Interviewer: How does a nanobody grip a helical surface where greasy leucine, isoleucine and methionine side chains lie among acids and arginines? That is the problem posed by this MerR family transcriptional regulator from the Terrabacteria group, possibly just one domain of it.

The target sequence is MREERRDEPLFMISVVARICDMHPQSIRLYERLGLIRPRYISKRRFFSEADIERLRQIRRLTQEMGVNLAGVEIIFSLLDKIDQLQQELEDVKAEHRRATGAFLLPASPDE

The starting nanobody is QVQLVESGGGLAKPGGSLRLSCVATGTIFAILRYGWYRQAPGKDRELVAEIRRNGSINYADSVKGRFTISRDDAKNAVYLQMSDLKSEDTAVYYCNIKAVLSIFDLGEVYDYWGQGTRVTVSS

In silico complex, binder last:
Amino acid sequence: MREERRDEPLFMISVVARICDMHPQSIRLYERLGLIRPRYISKRRFFSEADIERLRQIRRLTQEMGVNLAGVEIIFSLLDKIDQLQQELEDVKAEHRRATGAFLLPASPDE
Amino acid sequence: QVQLVESGGGLAKPGGSLRLSCVATGTIFAILRYGWYRQAPGKDRELVAEIRRNGSINYADSVKGRFTISRDDAKNAVYLQMSDLKSEDTAVYYCNIKAVLSIFDLGEVYDYWGQGTRVTVSS
């Protein structure tokens, strides 16, 4: 028998609400907005440690920094986009190195 | 000030295992990606494994099936489980993160690197 999951134990919403100092209704709203994606097991919501960390980020943005939920959604979306663009840039740089492996063009002072 | 603290390197025999750890300290708003790189003597630094904010993982072909990257966002930590080690895996391994430090400067992505931890695989 093998352990298939590293996020043990999974937490029920009542525990998560207490740990994150949040109302369960707020957590349900965050799920509906797609800000977190809990796992459903036997029709009940279970949250991982990663979900708890995401909830803490939402709490920090909303309660400590005054960001509303539309702002939180935008910030998370922007972080995802930035990461995607960083990956595309790295892919382009890798293709450039392969394409110019036979010769190098000077682009900056001698490294 | 952000610092990366690496640990877990050392000497291993062929077929052996090592687990590398890296913890980022300092004020960080978000880590977009964690990576492990390595550099063998006389060679260029190469990507070994990376894990992105969205959970996507990429491995170098030479380590697929032998190495596993994982992370713990609560600790700002990344790990590399190395199994079935080969002499070709001998290198200095570097932890890397791409991070956003402040919500007020989302357009600035910073690269931070650890000092490196040596892995030597010899019979």

Numbering runs sequentially along each chain, without an antibody scheme. Where do we begin?

Designer: Every structure and binding outcome here is a computer prediction, not a measurement. Initially, the binder's CDR1 and CDR3 loops cover the target's hydrophobic L61, M65, I75 and L79, while binder R33, R52, R53 and K98 pair with target acids D80, D83 and E90. Each variant is made from, and compared with, the best design so far.

Interviewer: What is your best estimate: does A30S+I51G+I57Y+I103P strengthen, weaken or preserve binding?

Designer: Strengthens, by this estimate, so all four carry forward. In CDR1, S30 keeps alanine's contact with target L79 and adds a hydrogen bond to Q57. In CDR2, Y57 reaches the target's E4, R5 and R6, which isoleucine did not, while position 51 stays out of contact. In CDR3, P103 adds target L61 to M65 and I75. The pose shifts, trading salt bridges to target E90 for framework ones to E53 and R6. No single mutation can take the credit.

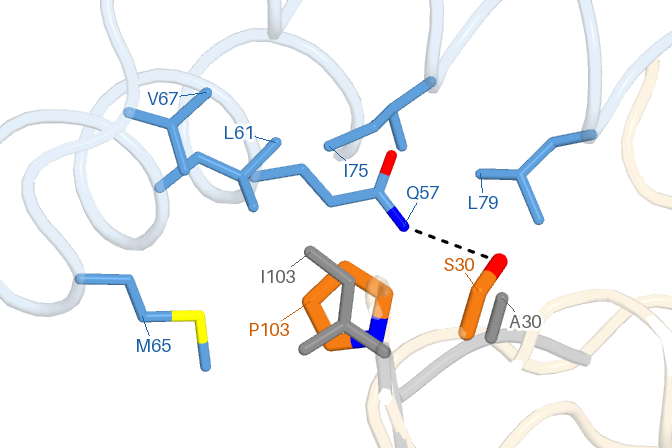
I103P and A30S near target Q57, L61, M65, I75 and L79, with old side chains gray, new ones orange and target residues blue. These views use one predicted model apiece and draw its polar contacts as dashes; the discussion ignores those that don't recur across predictions.

Interviewer: Does N54R hurt or help?

Designer: It is predicted to help, and it is kept. This CDR2 asparagine only grazes target D7, whereas arginine rests against target A50, despite the like charge of the target's own R54. Binder R53 also gains bonds to target R6 and D83, so the benefit may come from a better seated loop.

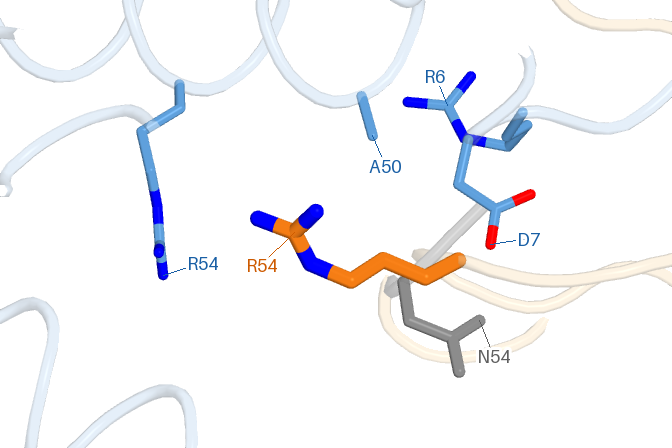
N54R beside target D7, A50 and R54.

Interviewer: Would E108K make the binder worse or better?

Designer: Neither, in the prediction, so the best design so far stands. This CDR3 position makes no lasting target contact with either charge, which probably explains the indifference.

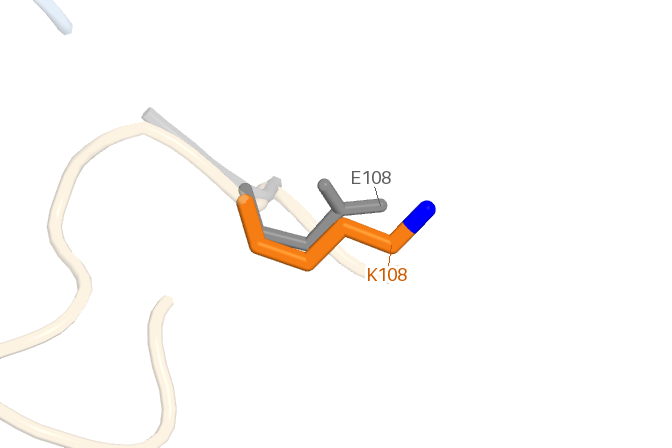
E108K, with no target residue close enough to draw.

Interviewer: How do you estimate G55E affects binding?

Designer: It weakens it greatly, by this estimate. The CDR2 glycine makes a backbone-to-backbone hydrogen bond with target R6. Glutamate forms a salt bridge with R6 instead, but sits near the negative D7, and CDR1 loses hydrogen bonds to target Q57 and R60. A side chain here seems to unseat the binder.

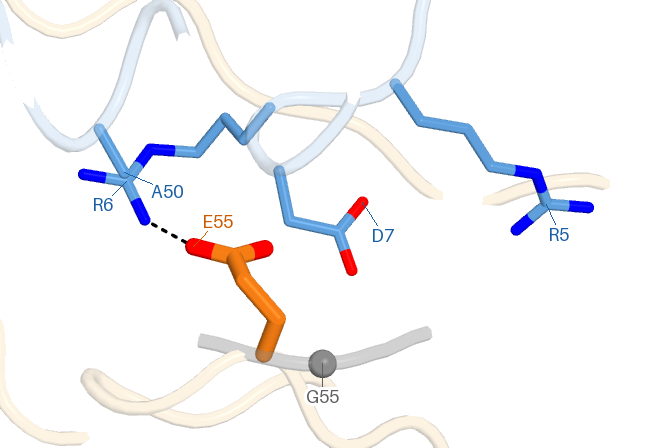
G55E beside target R5, R6 and D7.

Interviewer: Say whether F29L+S56T+Y57S+V100H hurts or helps.

Designer: It hurts predicted binding badly, leaving no reliable pose. Beforehand, binder F29 lies against target Q57, L61 and I75, S56 hydrogen-bonds to R5, Y57 touches E4 and R6, and V100 skims L79. Removing two aromatic rings could be costly, but the four effects cannot be separated.

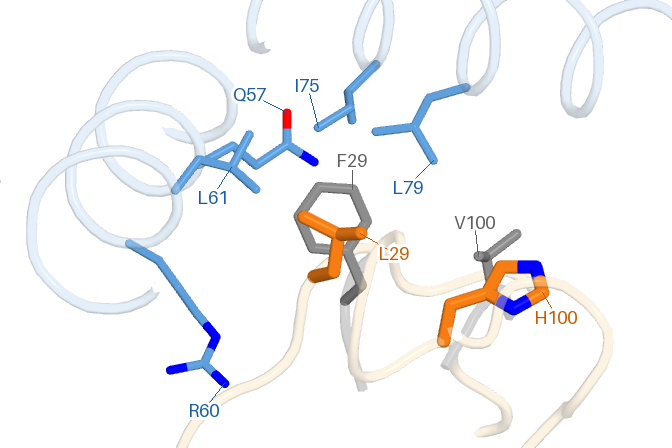
F29L and V100H near target Q57, L61, I75 and L79.

Interviewer: Hypothetically, is the binder worse or better with R52S?

Designer: Worse, as modelled. The CDR2 arginine lies against target Q87 and hydrogen-bonds to it. Serine, apparently too short for that, only brushes target R6, and binder G55 loses its backbone bond to R6.

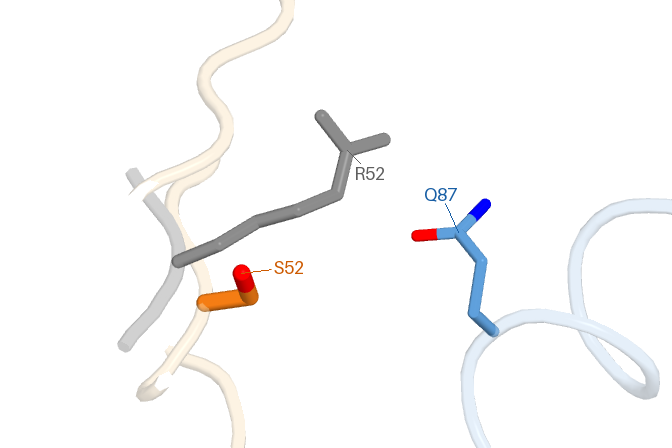
R52S beside target Q87.

Interviewer: Does F29W strengthen, weaken or preserve binding?

Designer: Preserves it, by this estimate, so phenylalanine stays. Tryptophan still covers target Q57, L61 and I75 and adds L79, but lacks the backbone hydrogen bonds to Q57 and R60. The patch seems to have room for a larger ring without rewarding it.

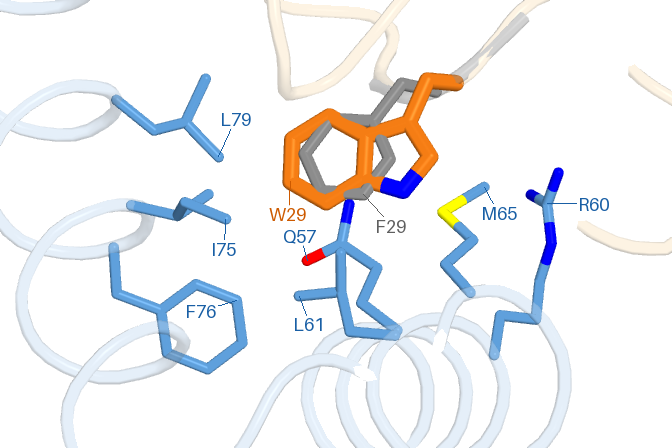
F29W among target Q57, L61, I75 and L79.

Interviewer: Is F104M a help or a hindrance?

Designer: A hindrance, the prediction says. This CDR3 phenylalanine spans target M65 and V67, while methionine touches only M65, and binder G55 again loses its backbone bond. A broad, rigid ring probably covers this greasy spot better than a flexible chain.

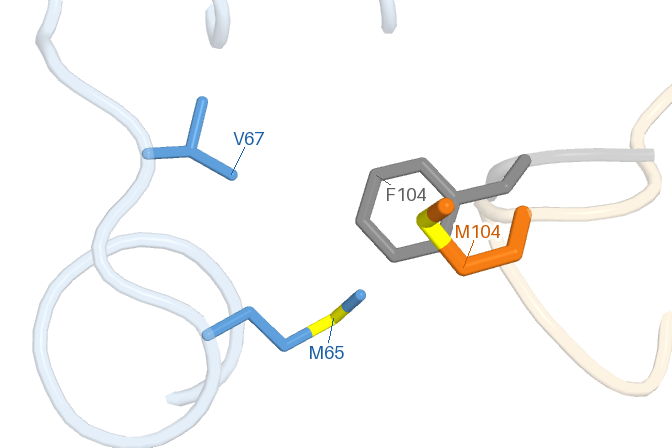
F104M beside target M65 and V67.

Interviewer: Would K98F leave the binder worse or better?

Designer: Far worse, computationally. This CDR3 lysine makes only glancing contact with target Q86 and E90. Phenylalanine settles against Q86, but binder R33 loses its bonds to target D83 and Q87. I infer that a bulky nonpolar ring disturbs this polar corner.

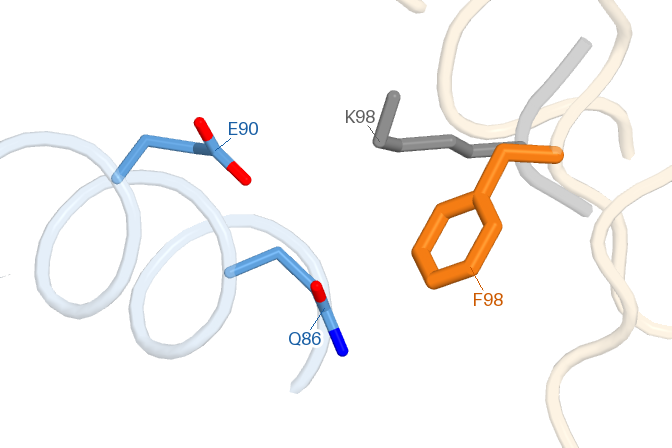
K98F near target Q86 and E90.

Interviewer: What is your estimate for F29Y+R33W+R53Y+P103K?

Designer: Much weaker binding, with no trustworthy pose. Binder R33 and R53 had supplied salt bridges to target D80, D83 and E90, while F29 and P103 covered L61 and I75. Removing charge opposite the acids while adding it over the hydrophobic patch looks unsuitable, though no one mutation can be blamed.

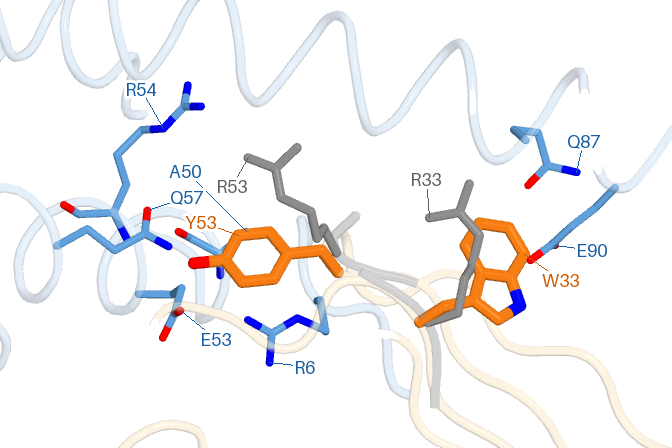
R53Y and R33W laid onto the earlier design's pose, near target R6, E53, Q87 and E90.

Interviewer: Does G51I+R53H+Y57T+P103I help or hurt?

Designer: It is predicted to hurt severely, and no convincing pose emerges. Binder G51 had no steady contact, but R53 bridged to target D80 and D83, Y57 touched E4 and R6, and P103 covered L61, M65 and I75. Mostly neutral histidine would replace those bridges poorly, although that is only one possible cause.

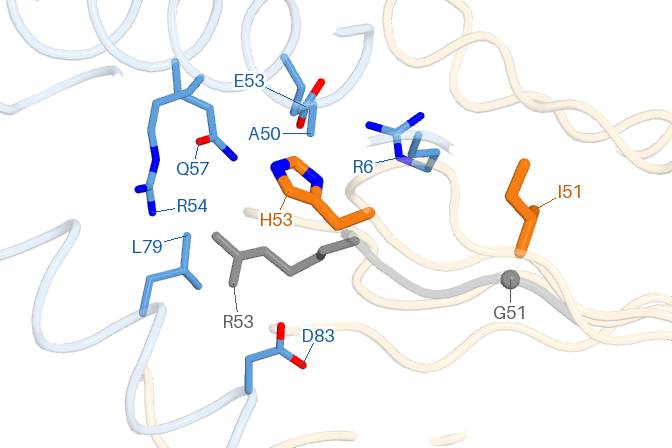
R53H and G51I laid onto the earlier design's pose, near target R6, L79 and D83.

Interviewer: Worse or better with R54E?

Designer: Worse, in the model. The binder's arginine touches target A50 and sits near target R54, so reversing its charge might look attractive. But glutamate ends up near target D83, and binder R53 loses its salt bridge to that acid. With arginine beating both asparagine and glutamate, nearby acids may matter more than the one like charge.

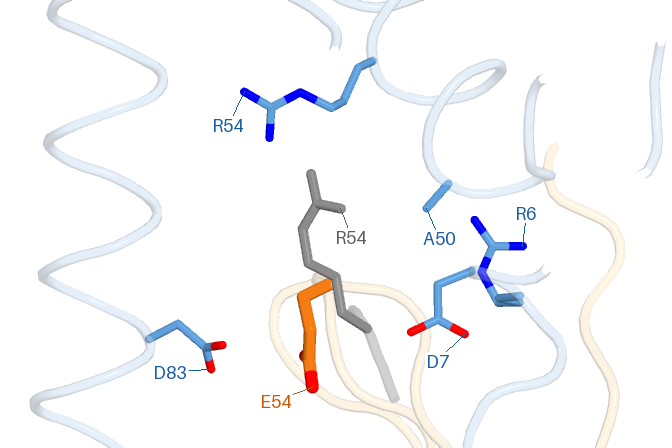
R54E near target A50, R54 and D83.

Interviewer: By your estimate, does S30P strengthen, weaken or preserve binding?

Designer: Weakens, by this estimate. Proline keeps serine's contact with target L79 but has no hydroxyl to bond with Q57, and neighboring binder F29 loses its backbone bond to Q57 too. Proline's constrained backbone may also suit this part of CDR1 poorly.

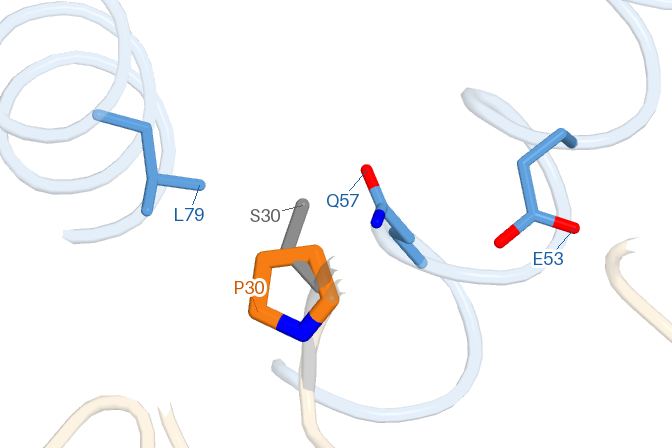
S30P beside target Q57 and L79.

Interviewer: Say whether G55N hurts or helps.

Designer: It hurts a great deal, as predicted. Asparagine hydrogen-bonds to target R6 and touches D7, but glycine's backbone pairing is gone, as is binder R53's salt bridge to target D83. Since neutral and acidic replacements both fare badly, the loop probably needs glycine's small size or backbone freedom.

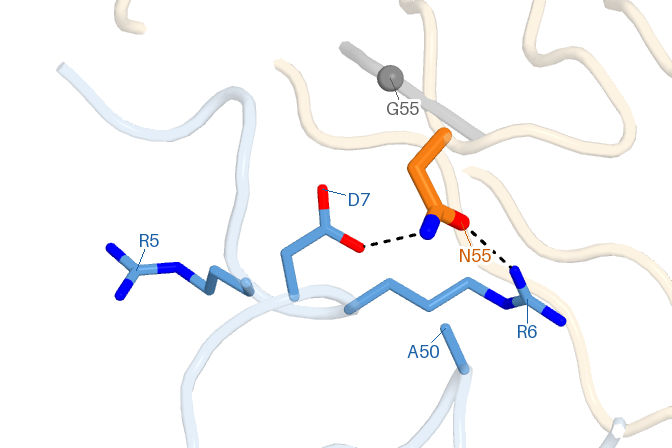
G55N beside target R5, R6 and D7.

Interviewer: Hypothetically, would P103L make binding worse or better?

Designer: Far worse, the model suggests. Leucine keeps target M65 and I75 but misses L61, as the original isoleucine did, and binder F29 and S30 lose hold of target Q57. Hydrophobicity alone seems insufficient; proline's compact ring may shape CDR3 so that CDR1 can seat beside it.

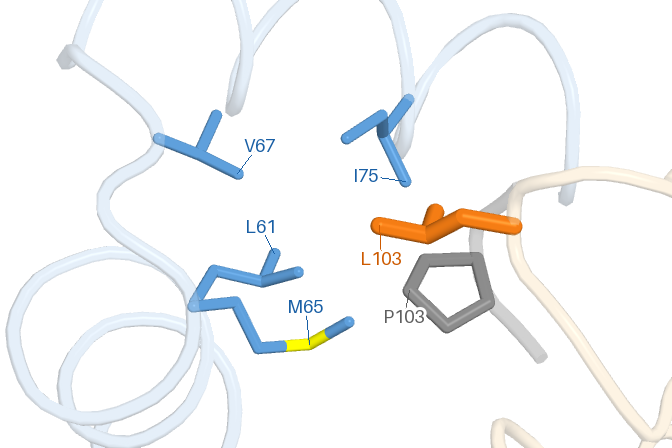
P103L among target L61, M65 and I75.

Interviewer: What do you estimate R53K does to binding?

Designer: Preserves it, by this estimate, and arginine stays. Lysine retains the backbone bond to target R6 and the contacts with L79 and D83, while exchanging salt bridges to D80 and D83 for one to target E53. A long, positive side chain appears to matter more than which acid it meets.

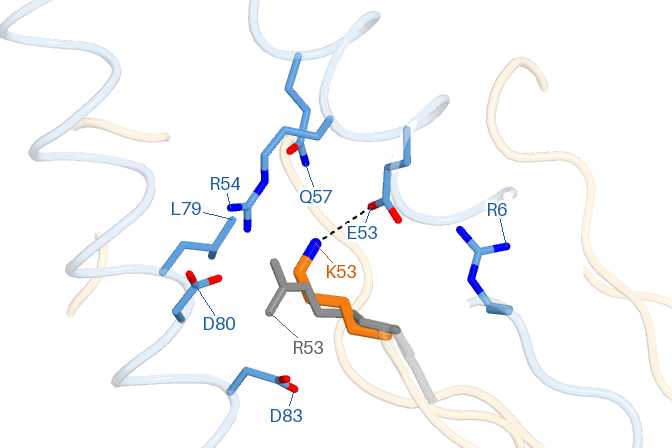
R53K near target R6, E53, D80 and D83.

Interviewer: Does R33K hurt or help?

Designer: It helps predicted binding and is kept. The CDR1 arginine bonds to target D83, Q87 and E90, whereas lysine retains only the E90 salt bridge. Binder V109 gains contact with target Q86, and R52 loses its hydrogen bond to Q87. These contacts do not explain the improvement.

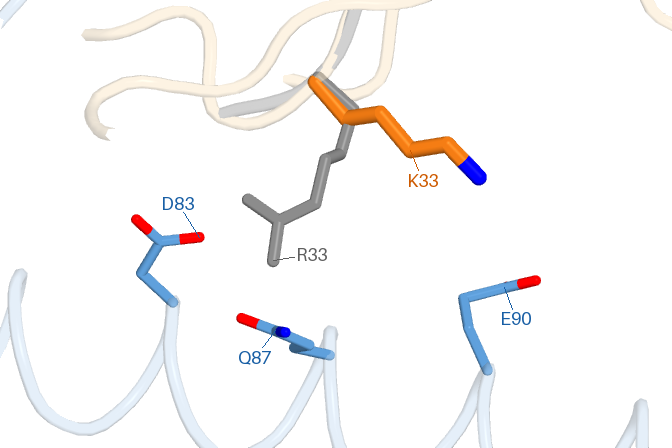
R33K near target D83, Q87 and E90.

Interviewer: Which design is best overall?

Designer: The one carrying A30S+R33K+I51G+N54R+I57Y+I103P, predicted to bind far better than the starting nanobody, with a confidently modelled interface.

Its sequence is QVQLVESGGGLAKPGGSLRLSCVATGTIFSILKYGWYRQAPGKDRELVAEGRRRGSYNYADSVKGRFTISRDDAKNAVYLQMSDLKSEDTAVYYCNIKAVLSPFDLGEVYDYWGQGTRVTVSS

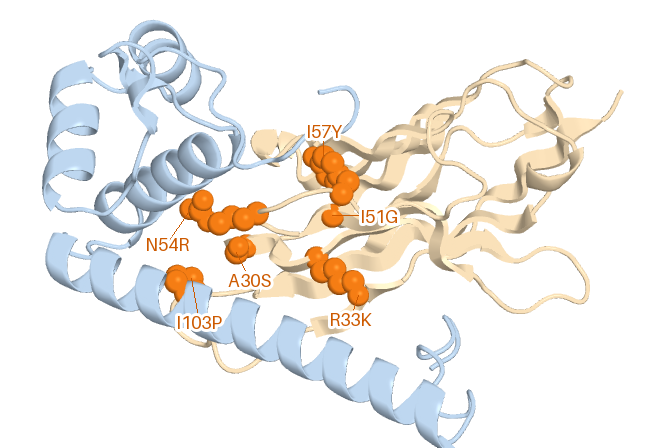
The final complex, with the target pale blue, the binder pale orange and side chains that differ from the start as orange spheres.

Interviewer: So what does this target want from a binder?

Designer: Over the target's L61, M65, V67 and I75, the predictions favor rings on the binder: phenylalanine or tryptophan at 29, proline at 103 and phenylalanine at 104. Beside them, serine suits 30 better than proline does.

Along the target's polar stretch from D80 to E90, they favor long, positive binder side chains: lysine at 33 and 98, arginine at 52, and arginine or lysine at 53. Arginine is also preferred at binder 54, against target A50. Near the target's N-terminal loop, they favor glycine at 55; S56 and Y57 touch that loop too, though neither is tested alone.

The predictions argue against a side chain at binder 55, an acid at 54, serine at 52, phenylalanine at 98, leucine at 103 and methionine at 104. A new local contact is a poor bargain when it unseats the neighboring loops.